# Designing a minibinder against a DUF1828 protein

The target is a DUF1828 domain-containing protein from Caudoviricetes sp.

Target sequence: MMTQTNTSKLTEDWQYRLPYAASFDQVNDSCIRFHSSLPDIFDDEYTLLIKLQPTAYVITDQGYTIWNLQTKGFQFYRLDTLSKQRIKNFLNINQVVLSIANDELSKTVFTSKDVPGALNAVLSAMIKIVDVYHRNF

Starting binder: MDKEEIRRIVRDPELLRRVIRFARRDPNAYRMLEEALELGDELNIVRRVYRMFRRYGRELYREVHQ

All structures and outcomes here are computed rather than measured, with each effect judged by comparing how predicted interfaces score.

Trial 1. Problem: Binder Asn28 grazes target Trp67, and binder Leu43 rests against target Arg33. What comes of changing asparagine 28 to glutamate and leucine 43 to proline? Solution: The variant scores far below the start, with no reliable placement on the target. Proline may disrupt the binder's fourth helix, though neither change is tested alone.

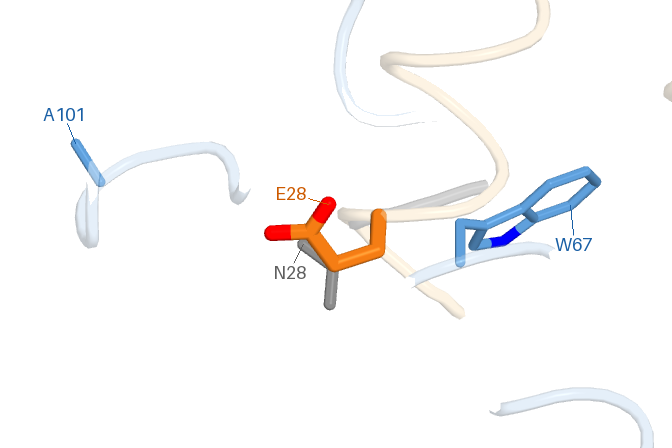
Asparagine 28 (gray) to glutamate (orange), with target Trp67 and Ala101 in blue. In every panel, a dashed line is a polar contact in that particular model; a bond that most other predictions lack is treated as absent in the text.

Trial 2. Problem: Binder Leu39 makes a backbone hydrogen bond to target Asn28, while binder Asn44 brushes target Arg33, Thr47, Leu49 and Gln62. How do leucine 39 to arginine and asparagine 44 to alanine fare? Solution: The pair is predicted to bind worse. Its position is uncertain, so contacts cannot explain why.

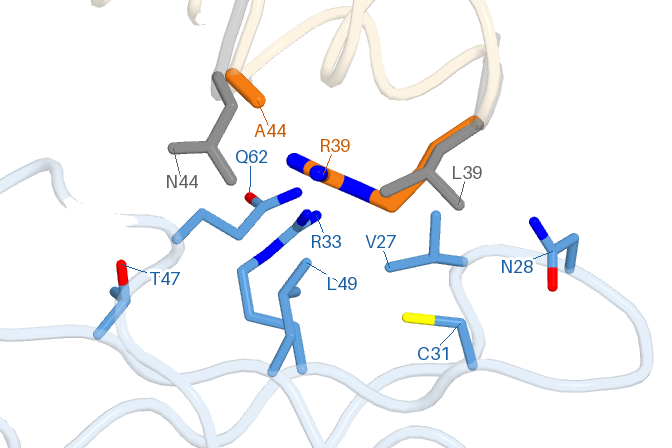
Leucine 39 to arginine and asparagine 44 to alanine, overlaid on the earlier pose, with target Asn28, Arg33 and Gln62.

Trial 3. Problem: Binder Leu43 lies against Arg33 on a target strand. What does leucine 43 to aspartate do? Solution: It is far inferior by the score, and no dependable complex emerges. Nonpolar contact with the arginine's long side chain may matter more here than an opposite charge.

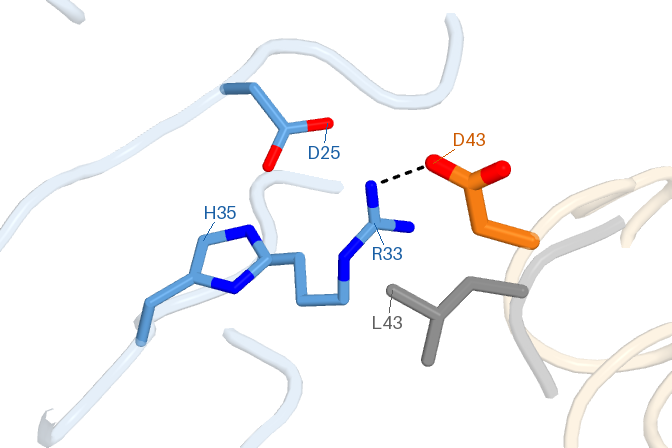
Leucine 43 to aspartate, with target Asp25, Arg33 and His35.

Trial 4. Problem: Binder Leu43 meets target Arg33, while binder Arg51 forms a salt bridge with target Asp44 and contacts Phe42, Trp67 and Asn68. What about leucine 43 to glutamine with arginine 51 to phenylalanine? Solution: Predicted binding is much worse, and the arrangement is unresolved. Phenylalanine cannot form the salt bridge, but either change could be responsible.

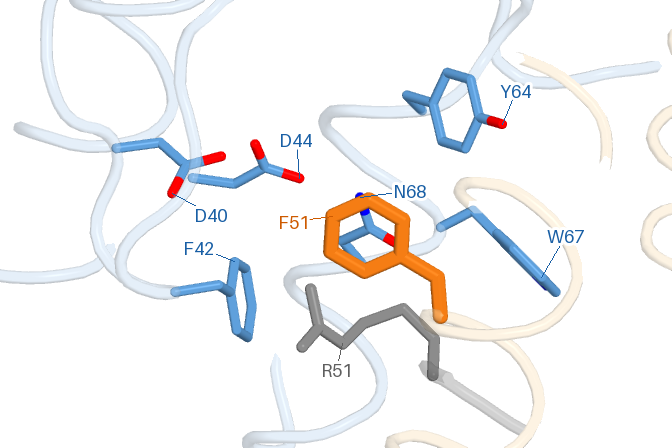
Arginine 51 to phenylalanine, with target Phe42, Asp44, Trp67 and Asn68.

Trial 5. Problem: Arg31, in the binder's third helix, leans on Asn102 in a target loop. What follows from arginine 31 to histidine? Solution: The design scores below the start and cannot be placed with confidence. Histidine may be too short to reach the loop.

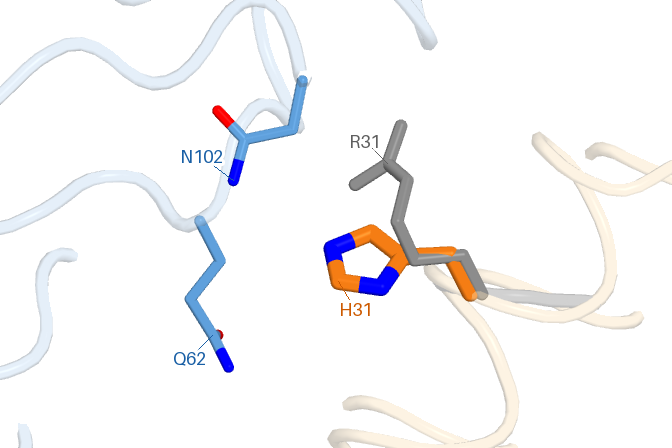
Arginine 31 to histidine, with target Gln62 and Asn102.

Trial 6. Problem: Binder Asn28 skims target Trp67, and Asp41, in a binder loop, touches target Val27 and pairs with Arg33. How do asparagine 28 to valine and aspartate 41 to alanine compare? Solution: Together they score far below the start, leaving the binding geometry unclear. Removing the salt bridge is a plausible cause, though valine may contribute.

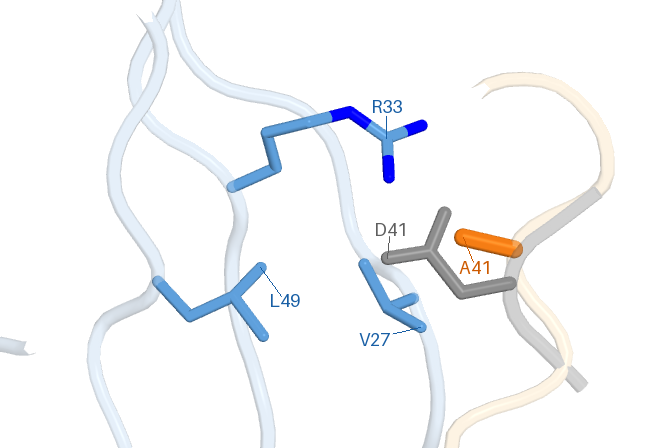
Aspartate 41 to alanine, overlaid on the earlier pose, with target Val27, Arg33 and Leu49.

Trial 7. Problem: Binder Leu43 sits against target Arg33. What is the effect of leucine 43 to glutamate? Solution: The variant is predicted to bind much worse and has no trustworthy placement. Both acidic side chains now fare poorly, suggesting a preference for leucine's nonpolar surface.

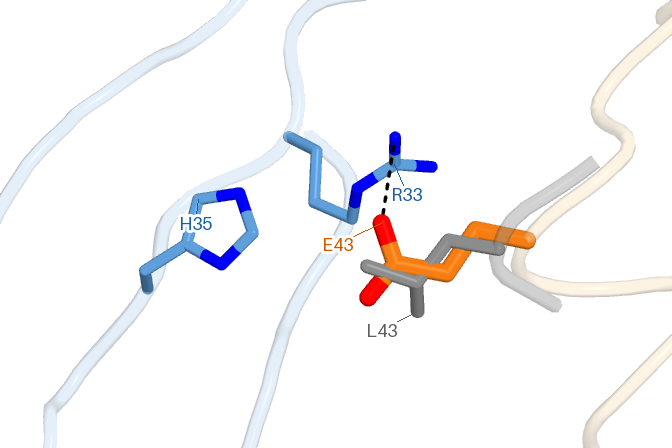
Leucine 43 to glutamate, with target Arg33 and His35.

Trial 8. Problem: Binder Met32 nestles against target Gly63, Tyr64 and Trp67, and binder Arg51 pairs with target Asp44. What happens with methionine 32 to glutamate and arginine 51 to lysine? Solution: By the score, the result is far inferior, with no clear docking. Burying a charge against aromatic rings may be costly, and lysine lacks arginine's broad hydrogen-bonding tip, but the effects cannot be separated.

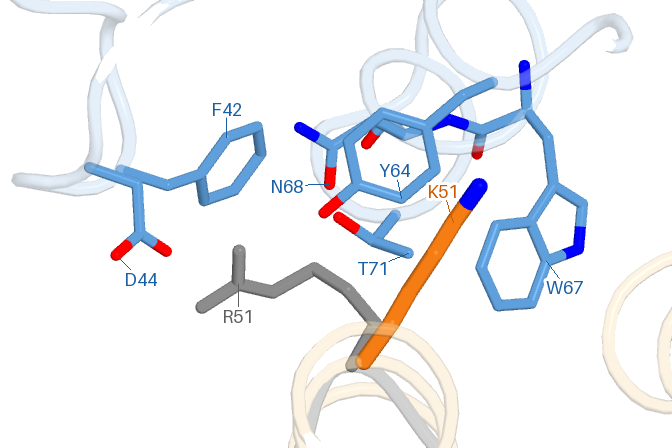
Arginine 51 to lysine, overlaid on the earlier pose, with target Phe42, Asp44 and Trp67.

Trial 9. Problem: Binder Arg31 contacts target Asn102. How does arginine 31 to tyrosine fare? Solution: It scores below the start, and its contacts are uncertain. As with histidine, a rigid ring may substitute poorly for a long, flexible, charged side chain.

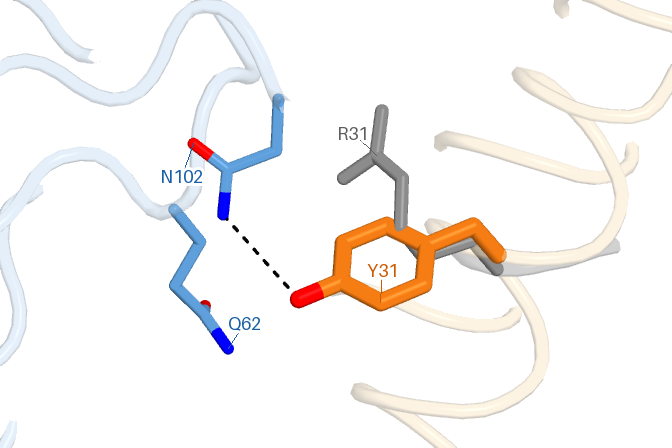
Arginine 31 to tyrosine, with target Gln62 and Asn102.

Trial 10. Problem: Binder Asp41 engages target Val27 and Arg33, while binder Arg55 just reaches target Gln70. What do aspartate 41 to glutamate and arginine 55 to asparagine bring? Solution: Predicted binding is far worse, without a settled pose. The salt bridge may depend on aspartate's length, or position 55 may need arginine.

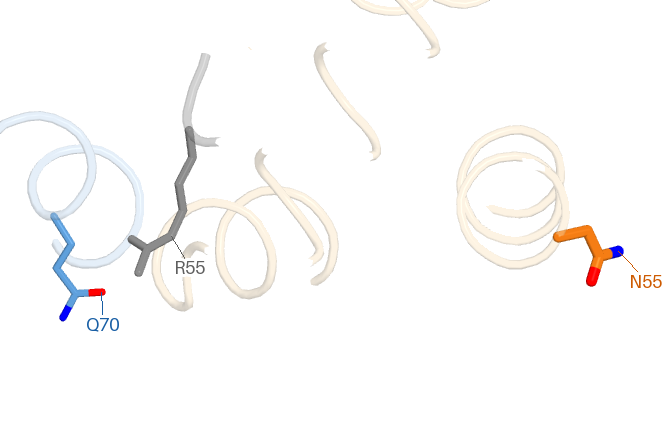
Arginine 55 to asparagine, overlaid on the earlier pose, with target Gln70.

Trial 11. Problem: Binder Arg31 rests on target Asn102, and binder Glu35 grazes target Gln62. What results from arginine 31 to histidine with glutamate 35 to aspartate? Solution: The pair scores below the start, which remains the best design so far. His31 makes no consistent target contact, and Asp35 only grazes Gln62. Losing the Asn102 contact probably contributes.

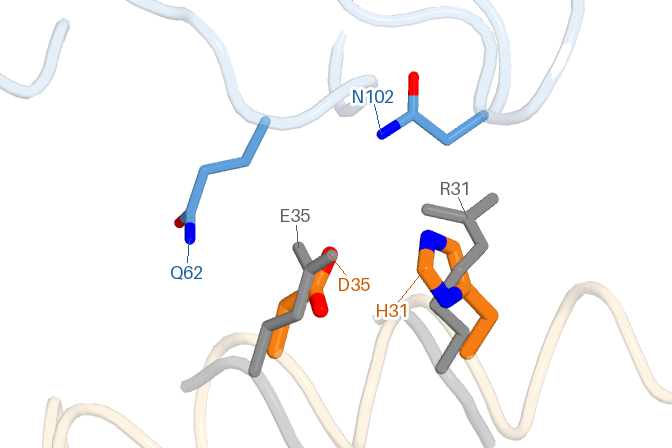
Arginine 31 to histidine and glutamate 35 to aspartate, with target Gln62 and Asn102.

Trial 12. Problem: Binder Glu35 lightly touches target Gln62. What does glutamate 35 to aspartate do alone? Solution: It scores far above the start and becomes the best design so far. Asp35 touches Gln62 just as lightly, so contacts do not explain the gain. The comparison does point to histidine as the liability in trial 11.

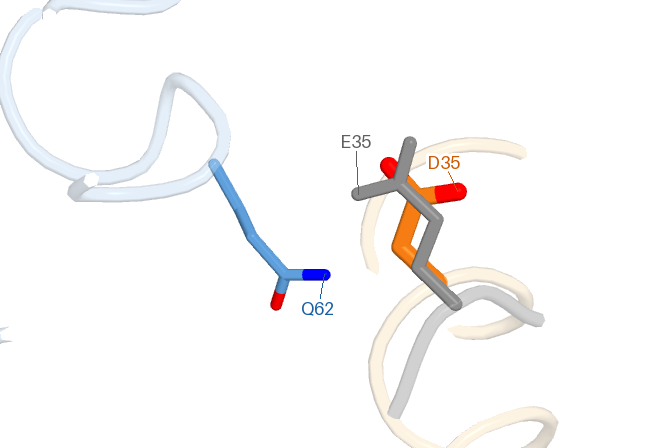
Glutamate 35 to aspartate, with target Gln62.

Trial 13. Problem: Binder Asn44 now brushes target Arg33 and Leu49. What about asparagine 44 to methionine? Solution: It scores far below the best design so far. Binder Met44 and Arg47 gain contact with target Tyr64, but binder Arg48 loses its hydrogen bond to target Gln62. The larger side chain may unsettle its polar neighbors.

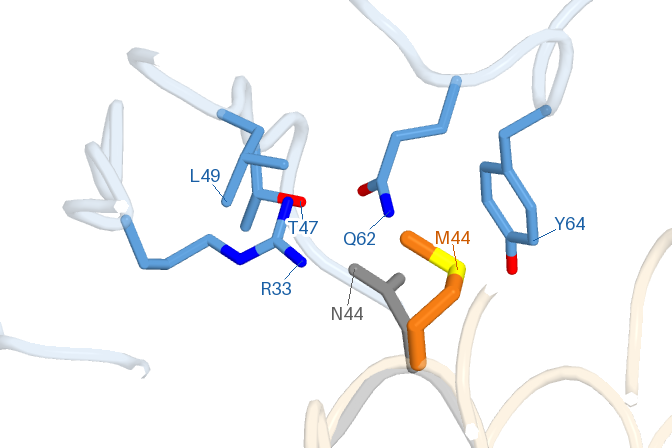
Asparagine 44 to methionine, with target Arg33, Leu49, Gln62 and Tyr64.

Trial 14. Problem: Lys3, in the binder's first helix, forms a salt bridge with target Asp44. What follows from lysine 3 to leucine? Solution: The design is predicted to bind much worse, and its placement becomes unreliable. A positive charge beside this acidic loop appears important.

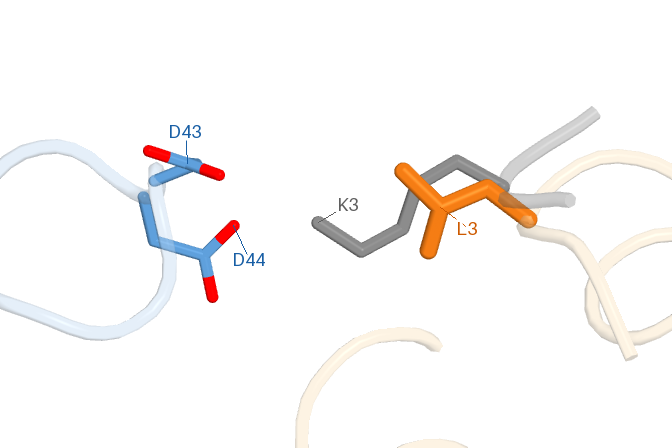
Lysine 3 to leucine, with target Asp43 and Asp44.

Trial 15. Problem: Binder Asn28 and Asp35 make glancing contact with target Trp67 and Gln62, respectively. How do asparagine 28 to glutamine and aspartate 35 to leucine fare? Solution: The pair is superior by the score, and both changes are kept. Leu35 settles against Gln62, and Gln28 skims target Trp67, Gln70 and Asp103, although binder Arg51 stops packing against target Asn68. Fuller contact at 35 or longer reach at 28 could explain the gain.

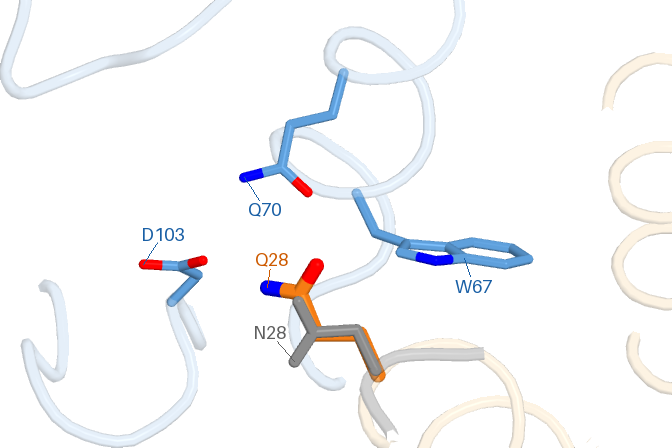
Asparagine 28 to glutamine, with target Trp67, Gln70 and Asp103.

Trial 16. Problem: Binder Ala29 grazes target Trp67, and binder Arg54 has no lasting target contact. What comes of alanine 29 to threonine and arginine 54 to aspartate? Solution: Predicted binding is better, and both changes carry forward. Thr29 presses against Trp67 and hydrogen bonds to it, while Asp54 meets target Thr71. Binder Gln28 now rests on Trp67 and hydrogen bonds to target Gln70, and binder Arg31 bonds to the backbone of target Asn102. This wider network probably helps, though neither change can be credited alone.

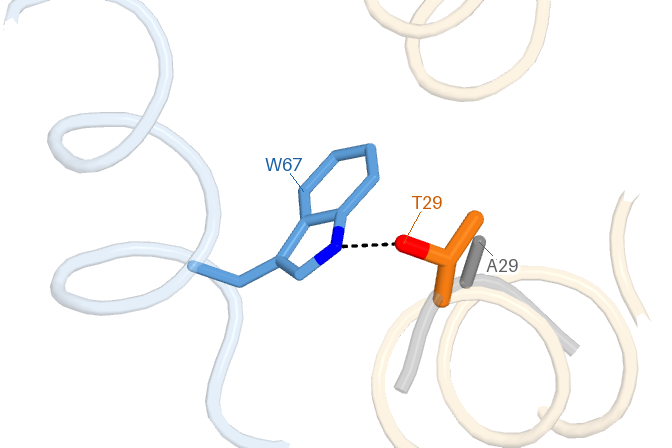
Alanine 29 to threonine, with target Trp67.

Trial 17. Problem: Binder Arg31 hydrogen bonds to target Asn102, and binder Arg48 bonds to target Gln62 while lying against Tyr64 and Trp67. What do arginine 31 to glutamine and arginine 48 to glutamine do? Solution: They score far below the best design so far. Gln31 has no stable partner, and Gln48 retains only Trp67. Binder Arg51 also loses its interactions with target Asp44, Asn68 and Thr71, suggesting that the shorter, neutral side chains loosen the surrounding interface.

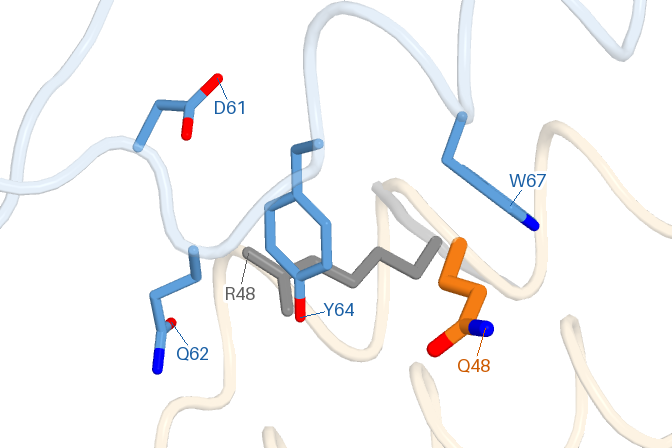
Arginine 48 to glutamine, with target Gln62, Tyr64 and Trp67.

Trial 18. Problem: Binder Ala36 has no regular target contact, while binder Arg55 now lies along target Trp67, Gln70 and Thr71, hydrogen bonding to Thr71 and the Trp67 backbone. What about alanine 36 to tyrosine with arginine 55 to lysine? Solution: The variant is far inferior by the score and yields no convincing complex. Tyrosine may crowd its surroundings, or lysine may not reproduce arginine's hydrogen bonds.

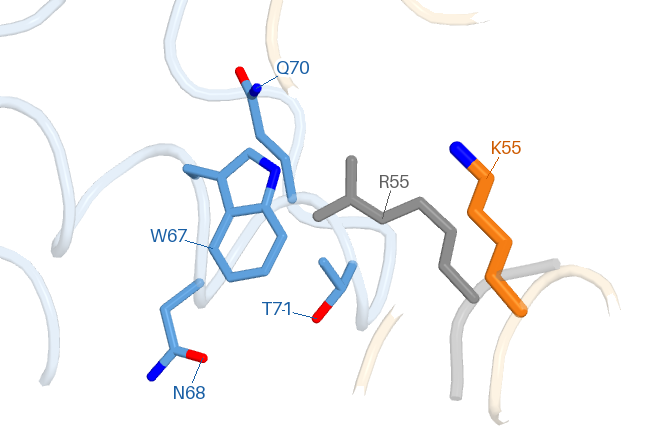
Arginine 55 to lysine, with target Trp67, Gln70 and Thr71.

The best design overall comes from trial 16. It scores far above the start, has a confidently predicted interface, and carries asparagine 28 to glutamine, alanine 29 to threonine, glutamate 35 to leucine and arginine 54 to aspartate.

Final binder: MDKEEIRRIVRDPELLRRVIRFARRDPQTYRMLELALELGDELNIVRRVYRMFDRYGRELYREVHQ

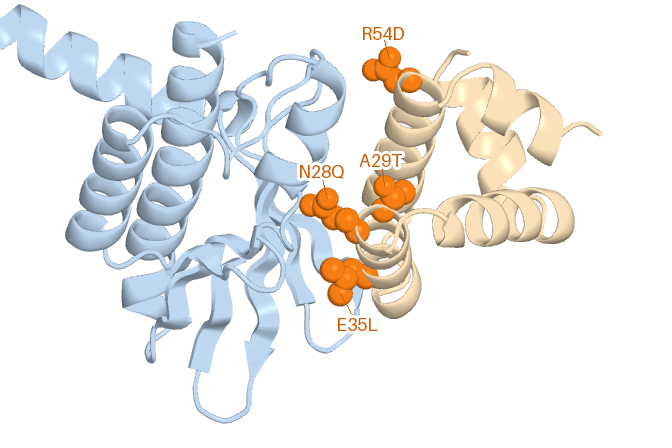
The final complex, with the target pale blue, the binder pale orange and side chains that differ from the start as orange spheres.

The predictions favor a binder that surrounds the target helix bearing Tyr64 and Trp67. Nonpolar Met32 and Met52 of the binder cover Trp67, polar Gln28 and Thr29 add hydrogen bonds, and arginines at 48, 51 and 55 supply both packing and polar contacts. Binder Leu35 and Asp54 meet target Gln62 and Thr71, though they, like Gln28 and Thr29, are tested only in pairs.

Around that helix, the favored binder offers positive Lys3 and Arg51 to target Asp44, with binder Arg47 alongside. It sets acidic Asp41 and nonpolar Leu43 against target Arg33, and reaches target Asn102 with the long Arg31.

Single changes argue against acids at binder position 43, histidine or tyrosine at 31, methionine at 44 and leucine at 3. Paired changes suggest, less firmly, avoiding a negative charge at 32, bulk at 36, and replacements for Asp41 or the interface arginines, even those that keep the charge.